The target was an EfeO-type cupredoxin-like domain-containing protein from Pseudomonadota. Its binding site spanned several strands and loops, with an acidic cluster beside a nonpolar patch.

Target sequence: MRWLLAAVLLAWSAAAAADMPTFTLTFKPDGTFEPARLEVPAGRFKIELINESNEPVEFESLPLRKEKVLGPGVKSFVVITISRPGEYPFFDDFHQQVRGTLVVKPE

The starting design, an 81-residue minibinder: DDPDLIAVSPNEAGRPVRFTRKKAQSWLEVLERSPEHLDAAFNVMHRFLQQILAAQTDPEARREVQEVIERLERKKRARLQ

Backbone model:
């Protein structure tokens, strides 16, 4: 009986450590996104945002209702939950001519 | 019908810029946290706000944008002291 309880506790700790899928979006010094088309699975995920420029930048997506401004050289992140596959535009108001696309794939 | 909206600026690339009170607050906080690049961050934000201001015909929108510009200028000045 005591051995069964120990096995259950070990299983719980492993499940609690499961990582959220994480992707990276970089704001380049020339004002562009890397990658310009970011592929992600439907569900809950994190996008790490890296500003490699010496200017302020912004990740904004109207359909995803996400907006994050980063200072020069700053790293940050956003967490997104989206169940419907599709292409979701994002942009940076400081670089209005540049567009990005979040490509949400079926799980 | 967004009560947080201050101004909408024309966009030559097709998408209007929506300047909100949340966006204004975020920019002011970023300026505060940009010690190594204060001039660059200020100059980019200030130029963008002047373009938004120039595009406004509504007196209330112009006044609110001007207030944000003045707050930005005060934040920069406070950092130099």
């Amino acid at each position: 009986m005591r051995w069964l309880l120990a096995a259950v506790l070990l299983a719980w700790s492993a499940a609690a450590a499961a990582d959220m899928p994480t992707f990276t979006l970089t704001f380049k010094p020339d004002g562009t996104f890397e990658p310009a088309r970011l592929e992600v699975p439907a569900g809950r995920f994190k996008i790490e945002l890296i500003n490699e420029s010496n200017e302020p930048v912004e990740f904004e997506s109207l359909p995803l209702r996400k907006e994050k401004v980063l200072g020069p050289g700053v790293k940050s992140f956003v967490v997104i939950t989206i169940s419907r596959p599709g292409e979701y535009p994002f942009f940076d108001d400081f670089h209005q001519q540049v567009r990005g696309t979040l490509v949400v794939k079926p799980e | 019908d967004d009560p947080d909206l201050i101004a909408v600026s024309p966009n030559e690339a097709g998408r209007p810029v929506r300047f909100t009170r949340k966006k204004a607050q975020s920019w002011l906080e970023v300026l505060e946290r940009s010690p190594e690049h204060l001039d660059a961050a200020f100059n980019v934000m200030h130029r963008f706000l002047q373009q938004i201001l120039a595009a406004q015909t509504d007196p209330e929108a112009r006044r609110e944008v001007q207030e944000v510009i003045e707050r930005l200028e005060r934040k920069k000045r406070a950092r130099l002291q």

On the binder's first helix, K23 formed salt bridges with the target's acidic cluster of E58, E60, E67 and D93. Binder W27, V30, V44 and M45 covered the nonpolar patch around target P56, V69 and F94, while the binder's strands reached target F91, Q96 and R99. All structures were computed, and every effect on binding was assessed from those models rather than measured.

The first candidate, K23I+A40E, was predicted to be severely damaging, and the binder could no longer be placed reliably on the target. Isoleucine removed the charge that had paired with the acidic cluster, while glutamate replaced an alanine that only grazed target N54. Losing the lysine was the likelier cause, although the two substitutions were not separated.

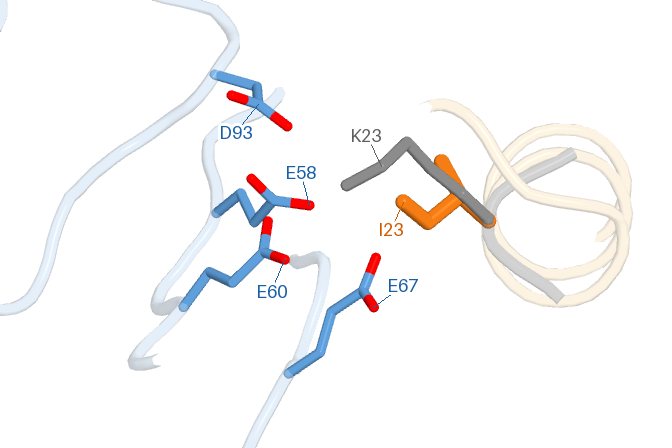
K23I, overlaid on the starting design's pose, with the old side chain in gray, the new one in orange and target E58, E60, E67 and D93 in blue. Only one of the repeated predictions is pictured each time, with dashes for its possible hydrogen bonds; the text goes by what most predictions agree on, which may be fewer bonds.

K23Y+W27F was also predicted to be highly damaging, again with no dependable binding geometry. Tyrosine could not supply the lysine's salt bridges, and phenylalanine offered a smaller ring where tryptophan had covered target V69 and F94. Either change may have contributed.

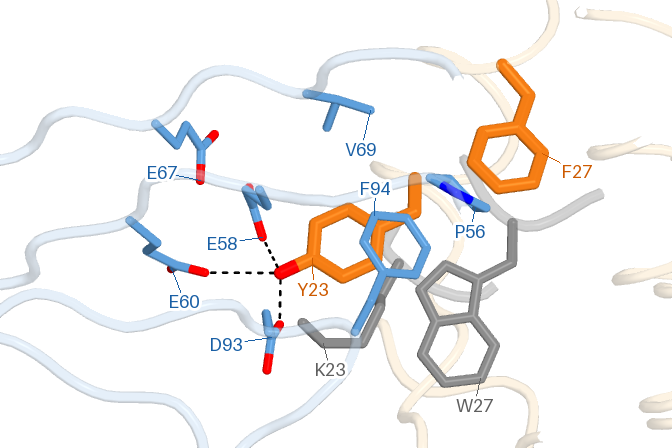
K23Y+W27F beside target E58, E60, E67, V69, D93 and F94.

H37F was predicted to be damaging, though less severely. The histidine in this binder loop had touched target N54 and P72, whereas phenylalanine kept only P72, and binder F48 also lost target Q96. A side chain with polar groups probably suited the asparagine better than a hydrocarbon ring did.

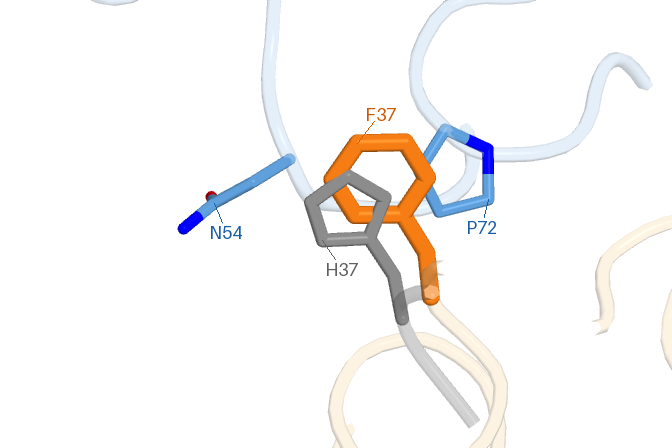
H37F with target N54 and P72.

The loop substitution A13H was predicted to be tolerated, with no clear gain. Alanine had made a backbone hydrogen bond to target R99, and histidine instead rested against target Q97, apparently an even exchange.

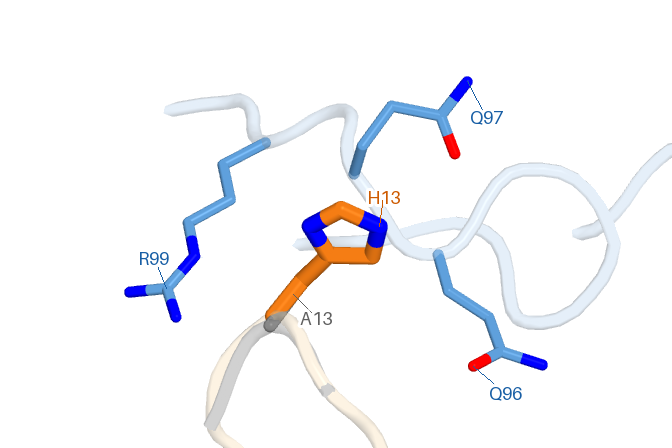
A13H near target Q96, Q97 and R99.

For A40L, on the second helix, the prediction was neutral. Leucine turned a glancing approach to target N54 into a firmer contact, but extra hydrocarbon against a polar amide seemed to offer little. The starting design remained the baseline.

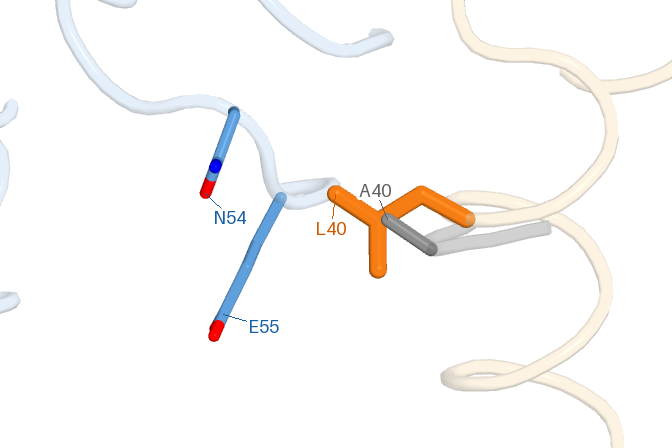
A40L beside target N54 and E55.

W27Y+A41T was predicted to be strongly advantageous and became the baseline. Tyrosine kept the tryptophan's contacts with target V69 and F94, while threonine met target P56 where alanine had met P72. Elsewhere, binder F48 exchanged target Q96 for F94, binder Q51 gained a hydrogen bond to Q96, and binder K23 lost its salt bridge to target E67. A smaller ring on one helix and a larger side chain on the other may have seated both better on the nonpolar patch, but neither substitution could be credited alone.

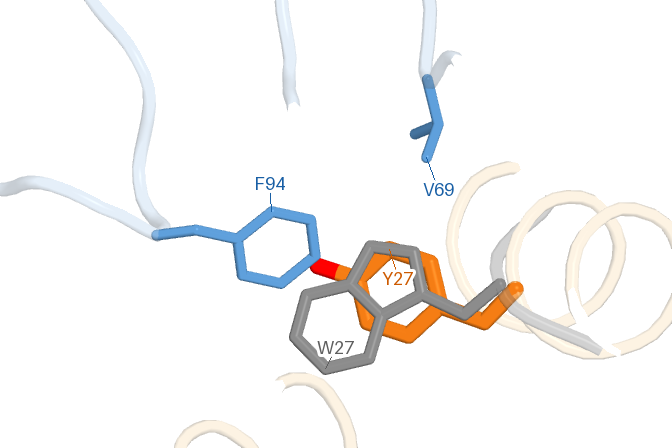
W27Y against target V69 and F94.

Reversing a charge on the second strand with R15E was predicted to be advantageous. Arginine had lain against target F91, close to the like charge of target R99. Glutamate formed a salt bridge with R99 and touched target L62, so replacing repulsion with attraction was a plausible explanation. Binder V17 also gained target F91 and binder Y27 hydrogen-bonded to target E58, while binder S26 and Q51 lost their contacts with target V69 and Q96, respectively. R15E was carried forward.

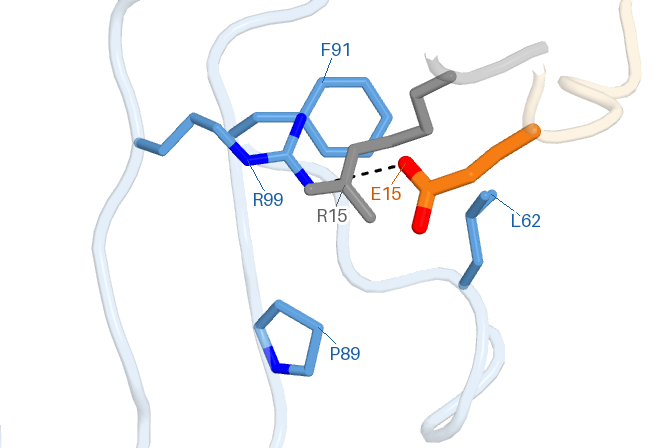
R15E among target L62, P89, F91 and R99.

F48R, on the second helix, was predicted to be advantageous as well. Arginine preserved the phenylalanine's packing against target D93 and F94, and added both a salt bridge to D93 and a hydrogen bond to its backbone. A long aliphatic stem with a charged tip probably suited this boundary between nonpolar and acidic surfaces. Among other shifts, binder N11 reached target F91, binder S26 regained target V69, and binder Y27 let go of target E58. The baseline now carried R15E+W27Y+A41T+F48R.

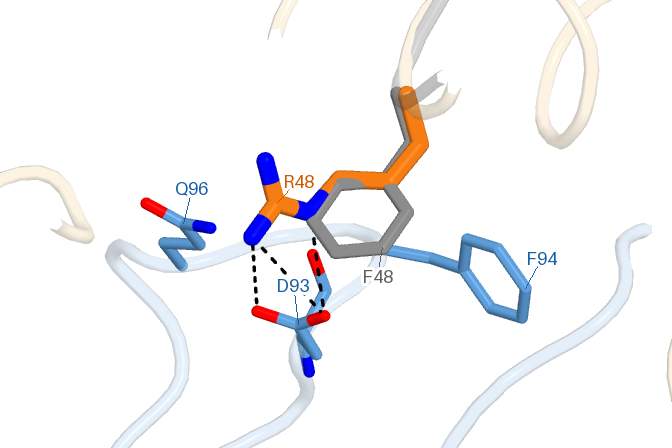
F48R beside target D93, F94 and Q96.

S34A+T41V was predicted to be tolerated but no better than the baseline. Alanine gave up the serine's steady contact with target P72, while valine at binder position 41 moved from target P56 to P72, perhaps compensating.

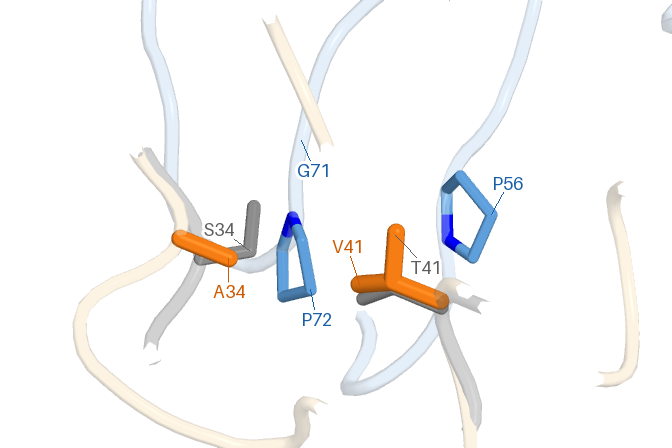
S34A+T41V near target P56, G71 and P72.

Shortening a loop side chain with E12D left predicted binding essentially unchanged. Both residues lay against target Q96 and made a backbone hydrogen bond to it, an interaction that need not depend on side-chain length.

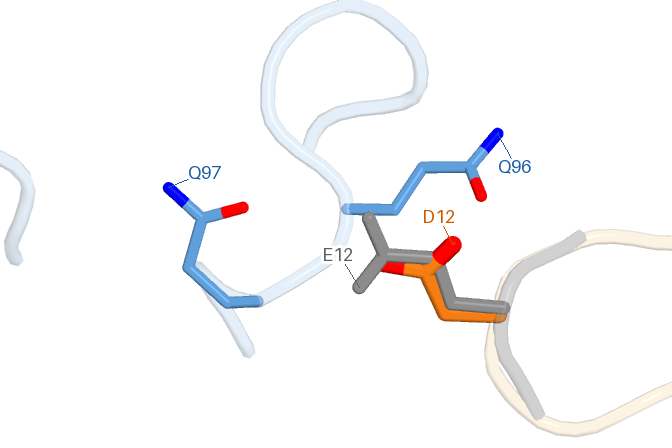
E12D with target Q96 and Q97.

The prediction for K23H+T41Y was severely damaging, and no reliable complex emerged. In the baseline, binder K23 bridged all four residues of the acidic cluster, a role poorly suited to the shorter, mostly uncharged histidine. Tyrosine may also have crowded target P56 where threonine had fitted, so the cause remained ambiguous.

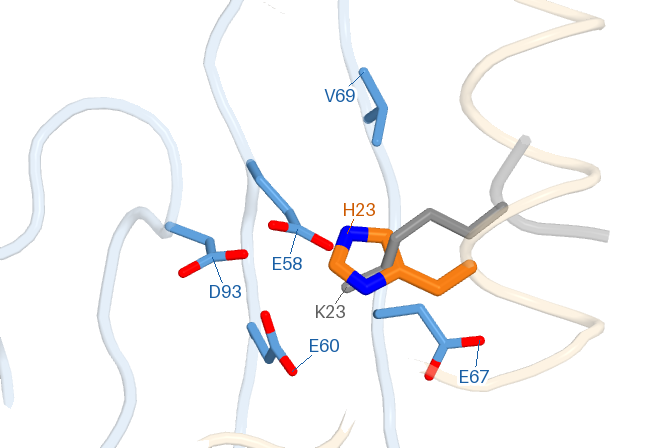
K23H facing target E58, E60, E67, V69 and D93.

E15Q was predicted to be tolerated. Glutamine kept the contact with target L62 but gave up the salt bridge to target R99, and binder N11 lost target F91. Since the salt bridge appeared dispensable, the earlier gain from R15E probably owed more to removing the arginine than to forming an ion pair.

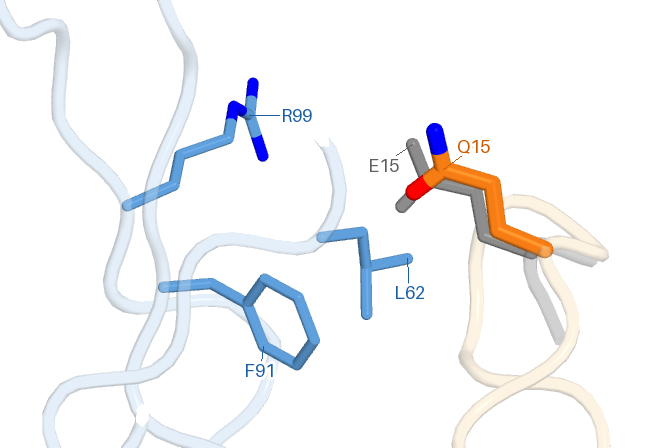
E15Q near target L62, F91 and R99.

M45L made no appreciable difference to the prediction. Leucine covered target P56 and F94 as methionine had, suggesting that either nonpolar side chain could fill this place on the second helix. Binder V30 shifted from target V69 to G71, and binder K23 lost its packing against target E58.

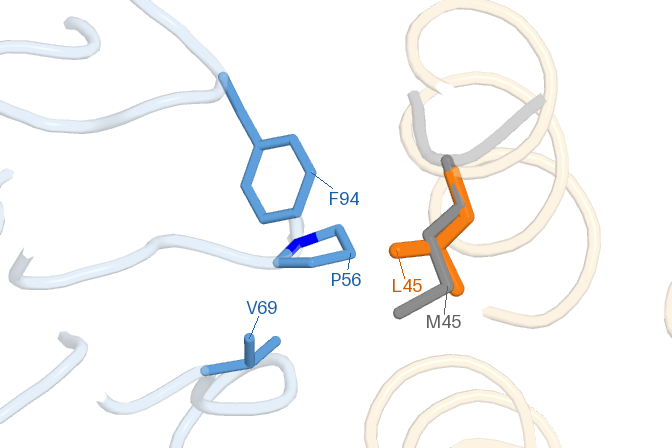
M45L against target P56, V69 and F94.

The neighboring substitution V44S was also predicted to be tolerated. Valine had touched target E55, P56 and F94, whereas serine reached only P56, and binder M45 lost its own contact with that proline. The contacts did not explain why these losses cost so little.

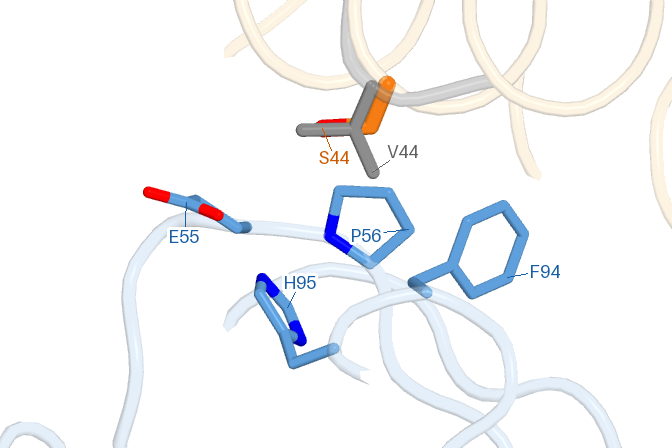
V44S beside target E55, P56, F94 and H95.

On its own, T41V was predicted to be neutral. Valine, similar to threonine in shape, kept target P56 and added P72, which binder S34 released. The threonine hydroxyl therefore seemed unnecessary.

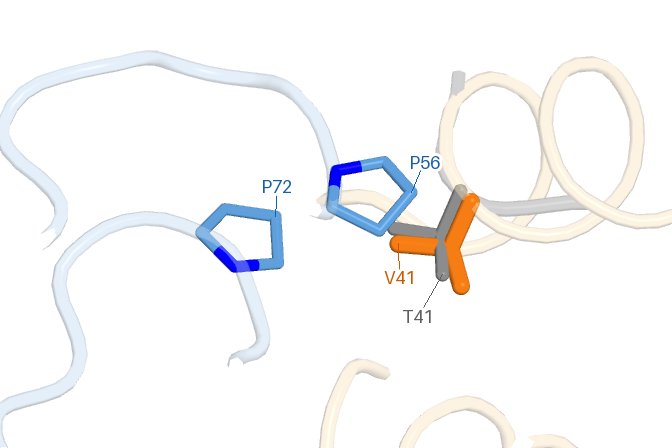
T41V with target P56 and P72.

E12L was predicted to be tolerated without benefit. Leucine retained the packing and backbone hydrogen bond at target Q96 and also reached target Q97, while binder K23 lost its packing against target E58. The binder loop apparently had no need of a negative charge here.

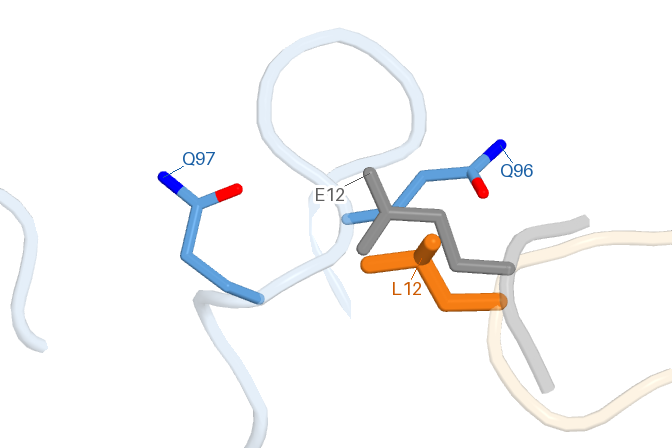
E12L near target Q96 and Q97.

With E12R+V44A, predicted binding stayed level with the baseline. Arginine held the same contacts with target Q96 despite the reversed charge. Alanine, like serine before it, kept target P56 but lost E55 and F94, and binder M45 again drew away from P56.

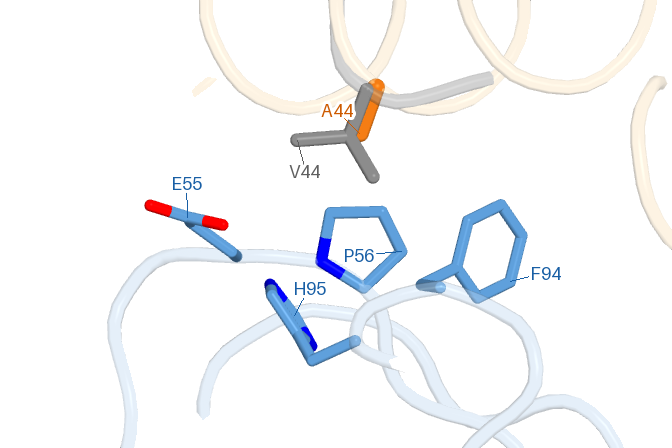
V44A beside target E55, P56, F94 and H95.

E12Y+H37R was predicted to be tolerated, with no net gain. Tyrosine kept the interactions with target Q96 and spread onto F91 and R99, while arginine retained target N54 and P72 and added a hydrogen bond to N54. Losses elsewhere may have offset these additions, since binder E15 lost its salt bridge to R99, binder V17 left F91, and binder K23 lost its packing against target E58.

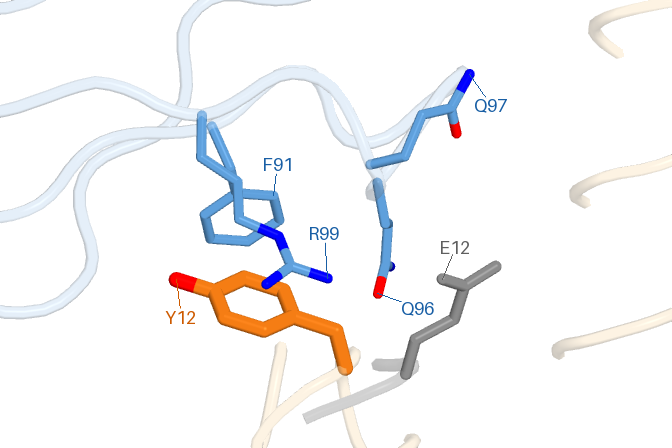
E12Y among target F91, Q96, Q97 and R99.

The best design overall was R15E+W27Y+A41T+F48R, which had a confidently modelled interface and was predicted to bind far better than the starting design.

Its sequence: DDPDLIAVSPNEAGEPVRFTRKKAQSYLEVLERSPEHLDATFNVMHRRLQQILAAQTDPEARREVQEVIERLERKKRARLQ

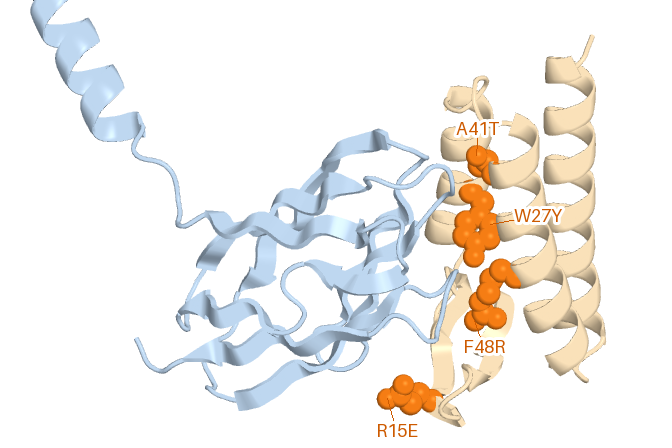
The final complex, with the target in pale blue, the binder in pale orange and the side chains that differ from the start as orange spheres.

Taken together, the predictions favored positive charge facing the target's acidic cluster, with lysine at binder position 23 reaching E58, E60, E67 and D93, and arginine at position 48 engaging D93. Over target P56, V69 and F94, they favored tyrosine at binder position 27 together with a small branched residue, threonine or valine, at 41, supported by methionine or leucine at 45. Near target R99, binder position 15 did equally well with glutamate or glutamine. Binder position 37 suited a side chain able to meet both target N54 and P72, as histidine did and as arginine did in a paired substitution.

Binder position 12 accepted varied side chains while keeping its backbone hydrogen bond, position 44 tolerated smaller ones, and added bulk at 13 or 40 brought no predicted gain. The predictions argued against arginine at binder position 15, phenylalanine at 37 and, above all, replacing K23: although it was never changed alone, every candidate without it was predicted to be severely damaging.